# Tuning a minibinder against a DUF6950 domain

Let's begin with the surface our binder covers. The target is a bacterial DUF6950 domain-containing protein, and the site runs from the face of a helix near its N-terminus, across strands and loops, to a pair of short helical turns. It mixes exposed hydrophobic side chains with threonines and positively charged residues.

Here is the target: MKRLTTWTQQLTQFITGKKHQPFEWGVNDCCLFAADAVLAITGEDPAIQFRNRYSTRLGAARVLKNEGHDNIESAITAMLGEPVPRLSVRRGDVVLVDLNGDMTAGIMFGQVLAPGEQGIATVSPLDITTVWRVG

And here is our starting binder, 68 residues long: MTYLEKFGEFIKKVVEENGLPSEEALLYYNSFFDEDGNFYPMPDEILEEGIKAFLKFLGLTEEFEKSL

Computed backbone of the complex, before any changes:
């Protein structure tokens, strides 16, 4: 997939519109938030086969397993291709962060952004374990 | 000149004079600059939080604030 020529504006507008939207399984979880950002900056939805198929944590795990994935890293790799070197991360790339053993997807935008209970939360880039190039 | 543009020029000058202090500084730097070192100025409250985090990582928060 390829970034739109307006991708910097599209990403900023996406983040601004999501700023106060809380985490919700099947709507705005860490993977769907990252997929929505990719859709905004490329015009292509990497998560189209997963949307509207779950609404709970257990449901998300079941959908991943049914698609042949034991974890979200495998699912993101299937959607976006093989990871790139960690230190090559760019604004708008999808990342995986390790939050005390909890692997969470996010989007790179000055820091790592992911949905939290009250809207977008930030995570230190130092916690990035895996980077997927978007476009 | 905007806050983001002042930050971009400040970091360019630091990198030109001293280089980045560690390879892990790249995790922050690459969110703001491309492969050629060109800055992507874009106003946003969340991006400003990232700028503050990077300045803190570098130990340059006060120096930048004095340059404003």
């Amino acid at each position: 997939m390829k970034r739109l020529t307006t991708w910097t504006q599209q990403l900023t507008q996406f983040i601004t519109g999501k700023k106060h939207q809380p985490f919700e399984w099947g709507v705005n979880d860490c993977c769907l938030f990252a997929a929505d950002a990719v859709l905004a900056i490329t015009g292509e939805d990497p998560a189209i086969q997963f949307r509207n198929r779950y609404s709970t944590r257990l449901g998300a795990a079941r959908v991943l397993k049914n698609e042949g994935h034991d974890n979200i890293e495998s699912a993101i790799t299937a959607m976006l291709g093989e990871p790139v070197p960690r230190l090559s991360v760019r604004r708008g790339d999808v990342v995986l962060v390790d939050l005390n053993g909890d692997m969470t997807a996010g989007i790179m935008f000055g820091q790592v952004l992911a949905p939290g209970e009250q809207g977008i939360a930030t995570v230190s880039p130092l916690d990035i374990t895996t980077v997927w190039r978007v476009g | 000149m905007t806050y983001l543009e002042k930050f971009g020029e400040f970091i360019k000058k630091v990198v030109e004079e001293n280089g980045l202090p560690s390879e892990e500084a790249l995790l922050y730097y690459n969110s703001f600059f491309d492969e050629d070192g060109n800055f992507y100025p874009m106003p946003d409250e969340i991006l400003e939080e990232g700028i503050k985090a990077f300045l803190k990582f570098l130990g340059l928060t006060e120096e930048f604030e004095k340059s404003l």

Every structure and binding effect I describe is computed, and none is measured. All mutations are in the binder, and each mutant is compared with the best design so far, which I'll call the template.

## 1. Phe33→Lys and Phe57→Leu

Binder Phe33 makes a backbone hydrogen bond to target Arg90, while Phe57, in the binder's third helix, rests on target Leu126. Replacing both renders the binder far less potent in the prediction. The mutant finds no reliable pose. Losing two aromatic rings may disturb the binder's own packing, but we can't separate the mutations. We keep the template.

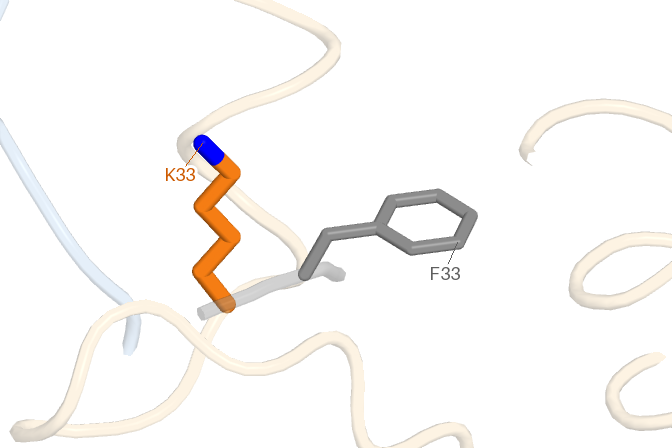
Phe33→Lys, with no target residue near enough to draw; in the close-ups, old side chains are gray, new ones orange and target residues blue. Dashes in these pictures mark polar contacts in a single prediction; the description keeps to bonds found in a majority of the models.

## 2. Asn30→Glu and Gly50→Lys

Binder Asn30 hydrogen-bonds to the backbone of target Leu87, and Gly50 just brushes target Gly110 and Gln111. Predicted engagement falls sharply with this pair, so we drop it. No convincing complex emerges. Perhaps lysine crowds a space that suits glycine, or glutamate cannot donate the hydrogen bond that asparagine can.

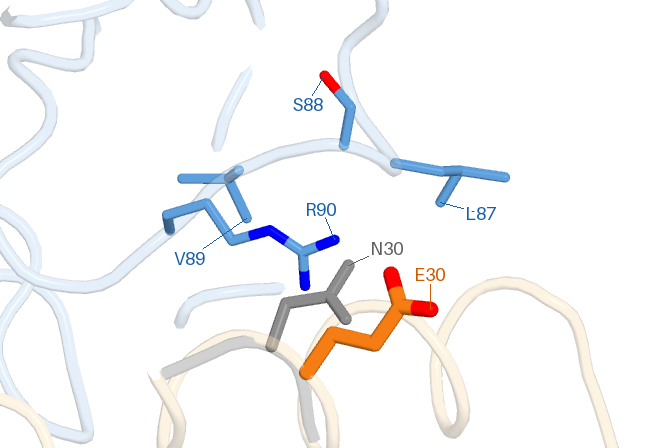
Asn30→Glu, overlaid on the earlier design's pose, with target Leu87, Ser88, Val89 and Arg90.

## 3. Leu26→Thr and Leu27→Met

In the binder's second helix, Leu26 grazes target Leu87, while Leu27 nestles among target Arg86, Leu87, Pro125 and Leu126. The modelled grip of this mutant loosens, and the template stays. Its placement is uncertain. I suspect the more engaged position, 27, though either mutation could be responsible.

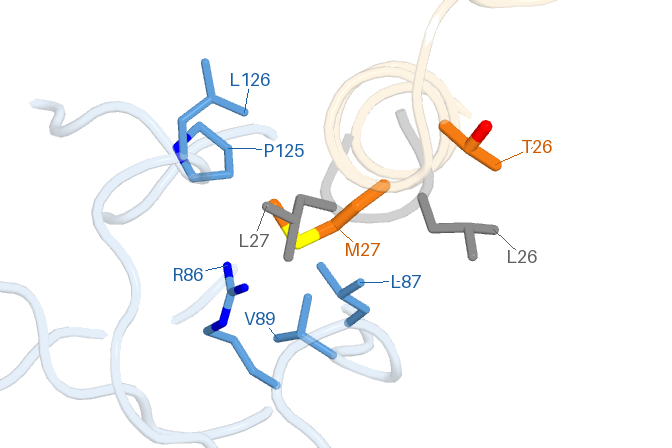
Leu26→Thr and Leu27→Met, with target Arg86, Leu87, Val89, Pro125 and Leu126.

## 4. Phe57→Tyr

Now we add a hydroxyl to the binder ring that lies against target Leu126. The computed call is that binding is about flat. Tyrosine keeps the same contact, so the ring presumably does the work and the hydroxyl adds little. We stay with phenylalanine.

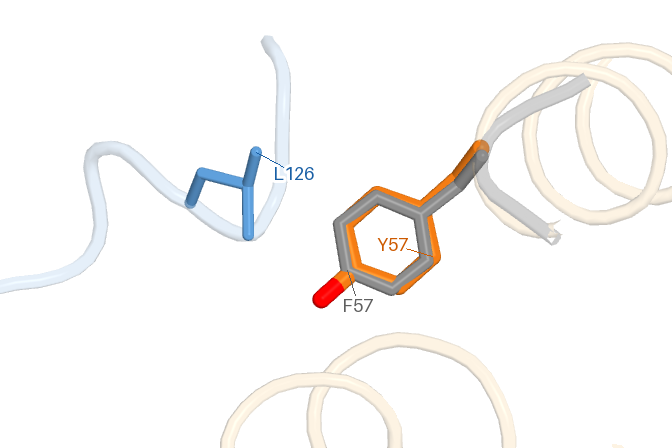
Phe57→Tyr beside target Leu126.

## 5. Leu27→Val

Here we shorten just the leucine that touches target Arg86, Leu87, Pro125 and Leu126. The mutant shows poorer predicted binding. Valine still reaches target Leu87 and Pro125, but loses Arg86 and Leu126. Leucine's shape seems to fill this patch particularly well, and we retain it.

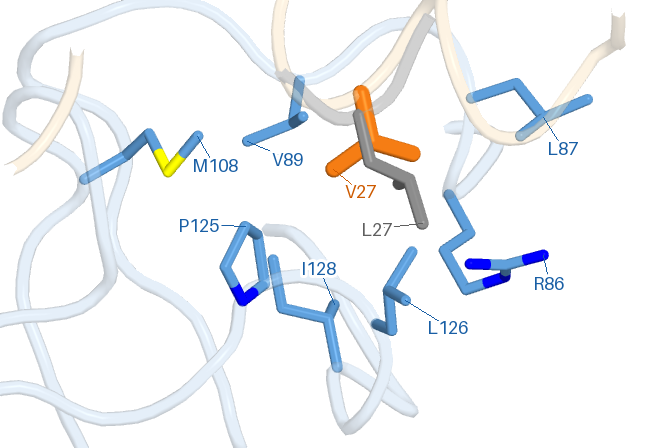
Leu27→Val among target Arg86, Leu87, Val89, Met108, Pro125, Leu126 and Ile128.

## 6. Tyr28→Met and Glu35→Asp

Binder Tyr28 covers target Pro125 and Leu126, and Glu35 leans on target Arg90. Together these mutations are predicted to make the binder much less potent, so neither is kept. The mutant cannot be placed with confidence. Aromatic rings stack well on proline, so losing the tyrosine is a plausible cause, but the shortened acid may contribute.

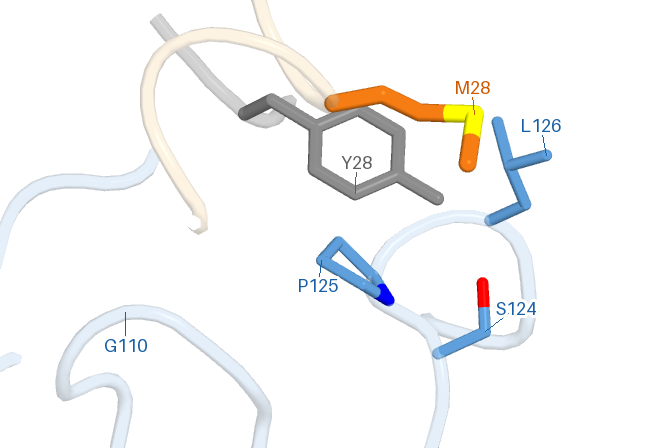
Tyr28→Met, with target Gly110, Ser124, Pro125 and Leu126.

## 7. Asn30→Arg and Ile46→Tyr

Binder Asn30, remember, bonds to the backbone of target Leu87. Ile46 sits against target Lys19, Phe109, Leu113 and Ile120. With this pair, predicted engagement improves, and the mutant becomes our template.

Tyr46 keeps those neighbours and also reaches target Ile15 and Thr122. Arg30 lies against target Val89 and forms a backbone-to-backbone hydrogen bond with target Arg91. There are costs: binder Glu24 loses its salt bridge to target Arg86, Ser31 its contact with target Met108, and Asp44 its hydrogen bond to target Thr16. A better-filled hydrophobic pocket and the backbone pairing may outweigh these, though we can't divide the credit.

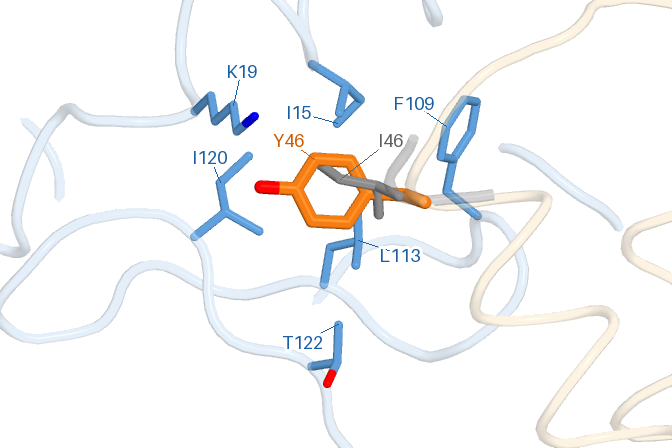
Ile46→Tyr among target Ile15, Lys19, Phe109, Leu113, Ile120 and Thr122.

## 8. Met42→Arg

Met42, in a binder loop, lies along the target helix at Thr8, Gln9 and Thr12. With arginine here, the predicted grip loosens greatly. Of those contacts only Thr8 survives, and the new positive charge sits close to target Arg91. Repulsion is the likely problem. The template stands.

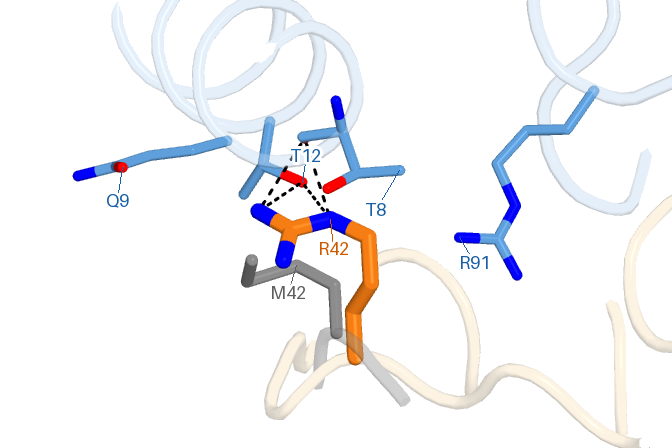
Met42→Arg, with target Thr8, Gln9, Thr12 and Arg91.

## 9. Asp44→Gln

Further along that loop, Asp44 touches target Thr12 and Phe109. The call here is that computed binding is far down, and we discard the mutation. Glutamine makes no lasting contact with the target. Binder Met42 also leaves target Thr12, and Tyr46 leaves target Thr122, which suggests that this longer polar side chain unsettles its neighbours.

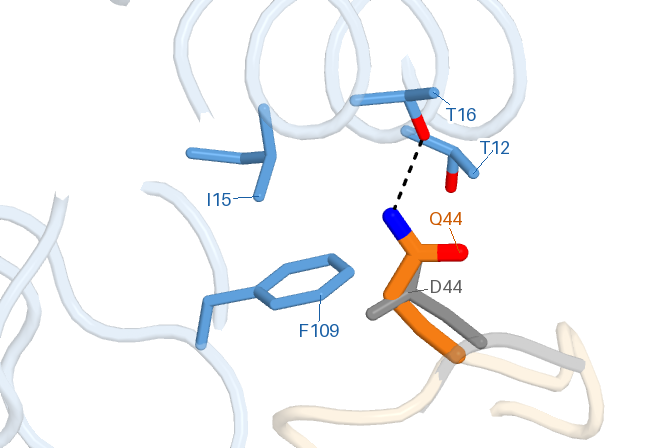
Asp44→Gln, with target Thr12, Ile15, Thr16 and Phe109.

## 10. Leu26→Glu and Leu47→His

In this template, binder Leu26 contacts target Leu87, and Leu47 sits against target Arg91 and Phe109. The double mutant shows much poorer predicted binding and is set aside.

Glu26 still touches target Leu87. His47 hydrogen-bonds to target Arg91 but lets go of Phe109, and binder Glu49 gains a hydrogen bond to target Thr122. Meanwhile, binder Met42, Asp44 and Tyr46 lose target Gln9, Thr12 and Lys19, respectively. The new hydrogen bonds apparently don't repay the lost packing, though either mutation may be at fault.

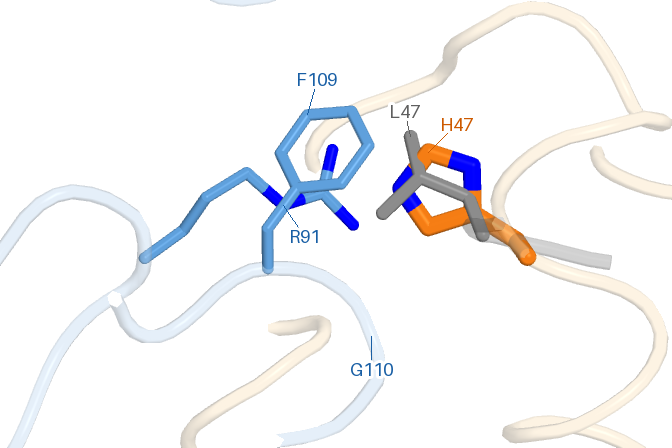
Leu47→His, with target Arg91, Phe109 and Gly110.

## 11. Pro43→Glu

Binder Pro43 only skims target Thr12. Changing it to glutamate renders the binder more potent in the prediction, and this is our new template. Glutamate skims Thr12 just as lightly, so the contacts don't explain the gain. A freer loop, or negative charge near a basic surface, might help.

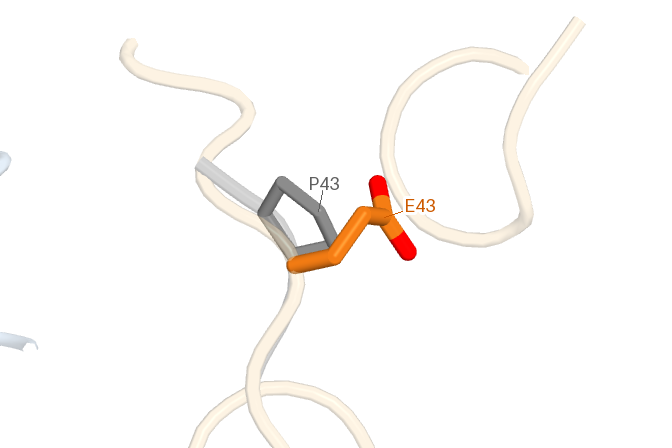
Pro43→Glu, with no target residue close enough to be shown.

## 12. Glu35→Gln

Binder Glu35 now rests on target Ser88, and we remove its charge. Predicted engagement is comparable to the template's. Glutamine keeps the Ser88 contact, so the charge seems dispensable here. We carry on with glutamate.

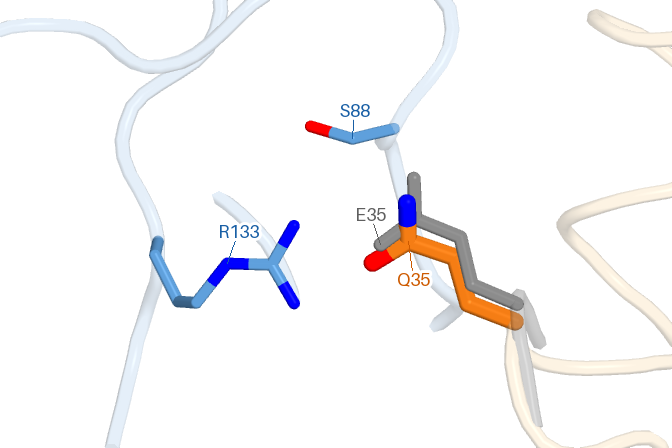
Glu35→Gln, with target Ser88 and Arg133.

## 13. Met42→Asp and Ile51→Ala

We return to binder Met42, along target Thr8, Gln9 and Thr12, and also change Ile51, which has no persistent target contact. The modelled grip tightens, and both mutations enter the template.

Asp42 touches target Thr8 and hydrogen-bonds to it, while Ala51 stays off the target. An acid should suit the neighbourhood of target Arg91, where arginine fared so badly. Still, alanine could be helping indirectly, through the binder's own packing.

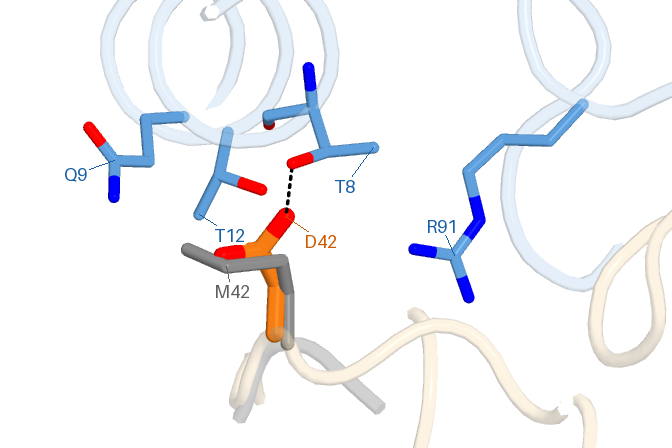
Met42→Asp, with target Thr8, Gln9, Thr12 and Arg91.

## 14. Glu23→Phe and Arg30→Tyr

Binder Glu23 lies against target Leu87. Arg30 now bonds to that residue's backbone, contacts target Ser88 and Val89, and pairs backbones with target Arg91. For this mutant, the call is that predicted binding is roughly flat, so the template remains.

Phe23 hardly reaches target Leu87. Tyr30 gives up the Leu87 bond and rests on target Ser88 and Arg90, but keeps the backbone pairing. Binder Leu26 picks up target Leu87, and Asp42 gains a salt bridge to target Arg91. These gains and losses may simply cancel.

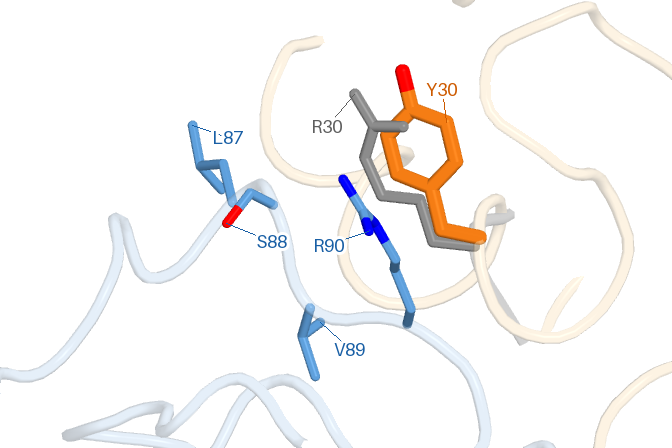
Arg30→Tyr, with target Leu87, Ser88, Val89 and Arg90.

## 15. Leu47→Phe

Next we enlarge the binder leucine that sits against target Arg91 and Phe109. This mutant shows far poorer computed binding, and leucine stays.

The ring keeps both contacts and adds target Gly110. But binder Arg30 and Ser31 both lose their backbone hydrogen bonds to target Arg91, and Arg30 slips off target Ser88. The extra bulk probably pries that part of the interface apart. Histidine, also a ring, was in a weaker predicted mutant too.

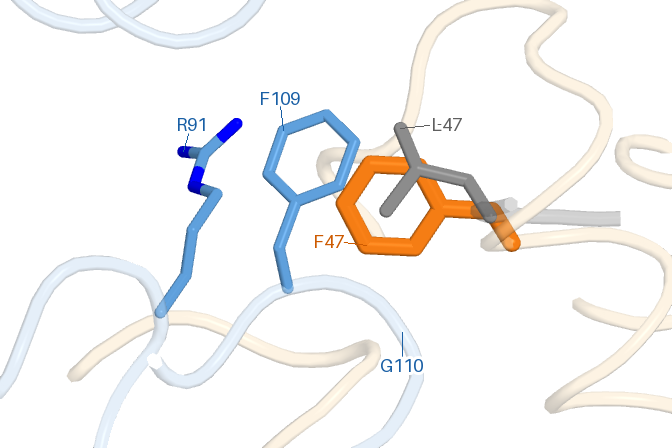
Leu47→Phe, with target Arg91, Phe109 and Gly110.

## 16. Tyr40→Val

Binder Tyr40 contacts target Trp7 and Arg91. Valine leaves the binder neither more nor less potent in the prediction. It keeps both partners and adds a backbone hydrogen bond to target Arg91, while binder Asp42 loses its packing against target Thr8. A large ring seems unnecessary here, but with no gain we keep the template.

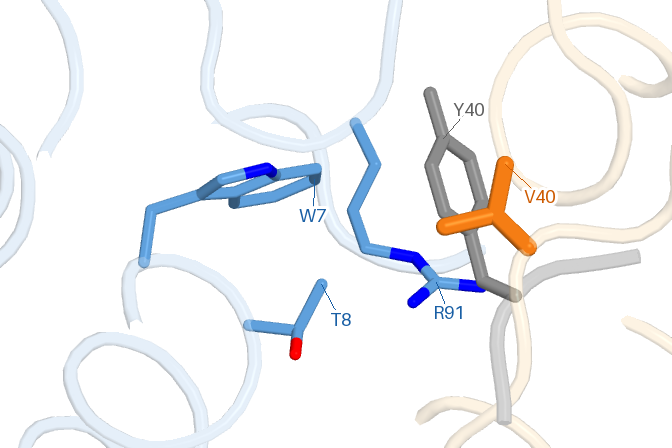
Tyr40→Val, with target Trp7, Thr8 and Arg91.

## 17. Asp44→Met

We revisit the binder aspartate that touches target Thr12 and Phe109. With methionine, predicted engagement is about the same, and the template is unchanged.

Methionine holds both contacts and extends to target Ile15 and Thr16, while binder Asp42 forms a salt bridge with target Arg91. Compare glutamine, which lost contact in an earlier template. Staying seated against the target appears to matter more here than carrying a charge.

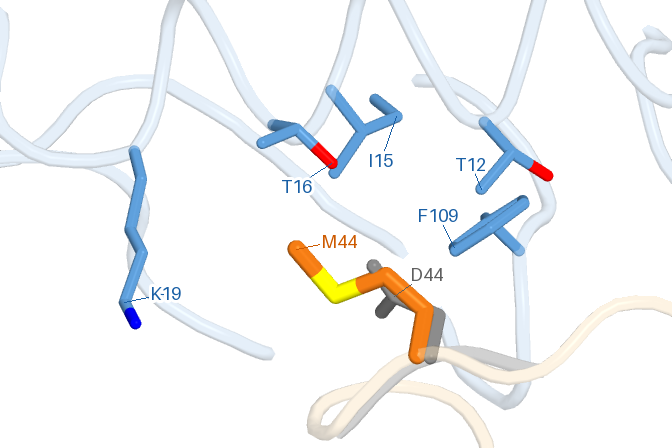
Asp44→Met, with target Thr12, Ile15, Thr16, Lys19 and Phe109.

## What this target wants

The best design is mutant 13, which carries Asn30→Arg, Met42→Asp, Pro43→Glu, Ile46→Tyr and Ile51→Ala. Its predicted binding is far better than the starting design's, and its interface is modelled with confidence.

Here is its sequence: MTYLEKFGEFIKKVVEENGLPSEEALLYYRSFFDEDGNFYPDEDEYLEEGAKAFLKFLGLTEEFEKSL

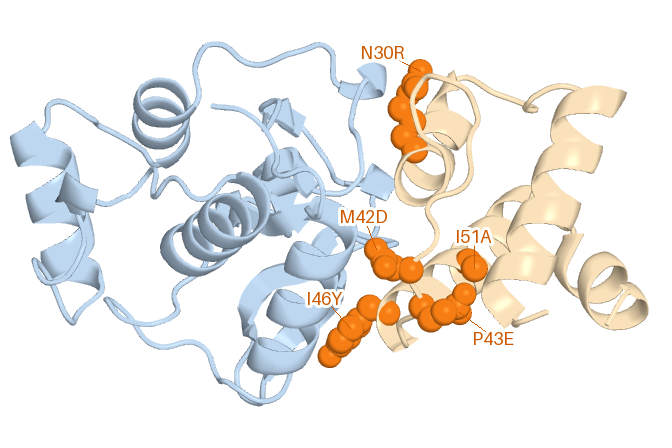
The final complex, with the target pale blue, the binder pale orange and side chains that differ from the start as orange spheres.

The predictions favor two hydrophobic anchors. One is binder Leu27, with aromatic residues at 28 and 57, over the target patch formed by Leu87, Pro125 and Leu126. The other is binder Tyr46 and Leu47 around target Phe109, although the tyrosine was only tested alongside Arg30. Between these anchors, binder residues 30 and 31 hold target Arg91 through backbone hydrogen bonds that look worth protecting.

In the binder's loop, the predictions favor acids at 42 and 43, and a residue at 44 that stays against target Thr12 and Phe109, whether aspartate or methionine. Position 40 accepts valine as well as tyrosine. At the edges, binder Glu45 pairs with target Lys19 and Glu35 with target Arg133, though the latter charge appears optional.

They argue against shortening Leu27, putting a ring at 47, placing glutamine at 44, or bringing a positive charge to 42, near target Arg91. An added contact is predicted to be a poor bargain when it dislodges the ones around it.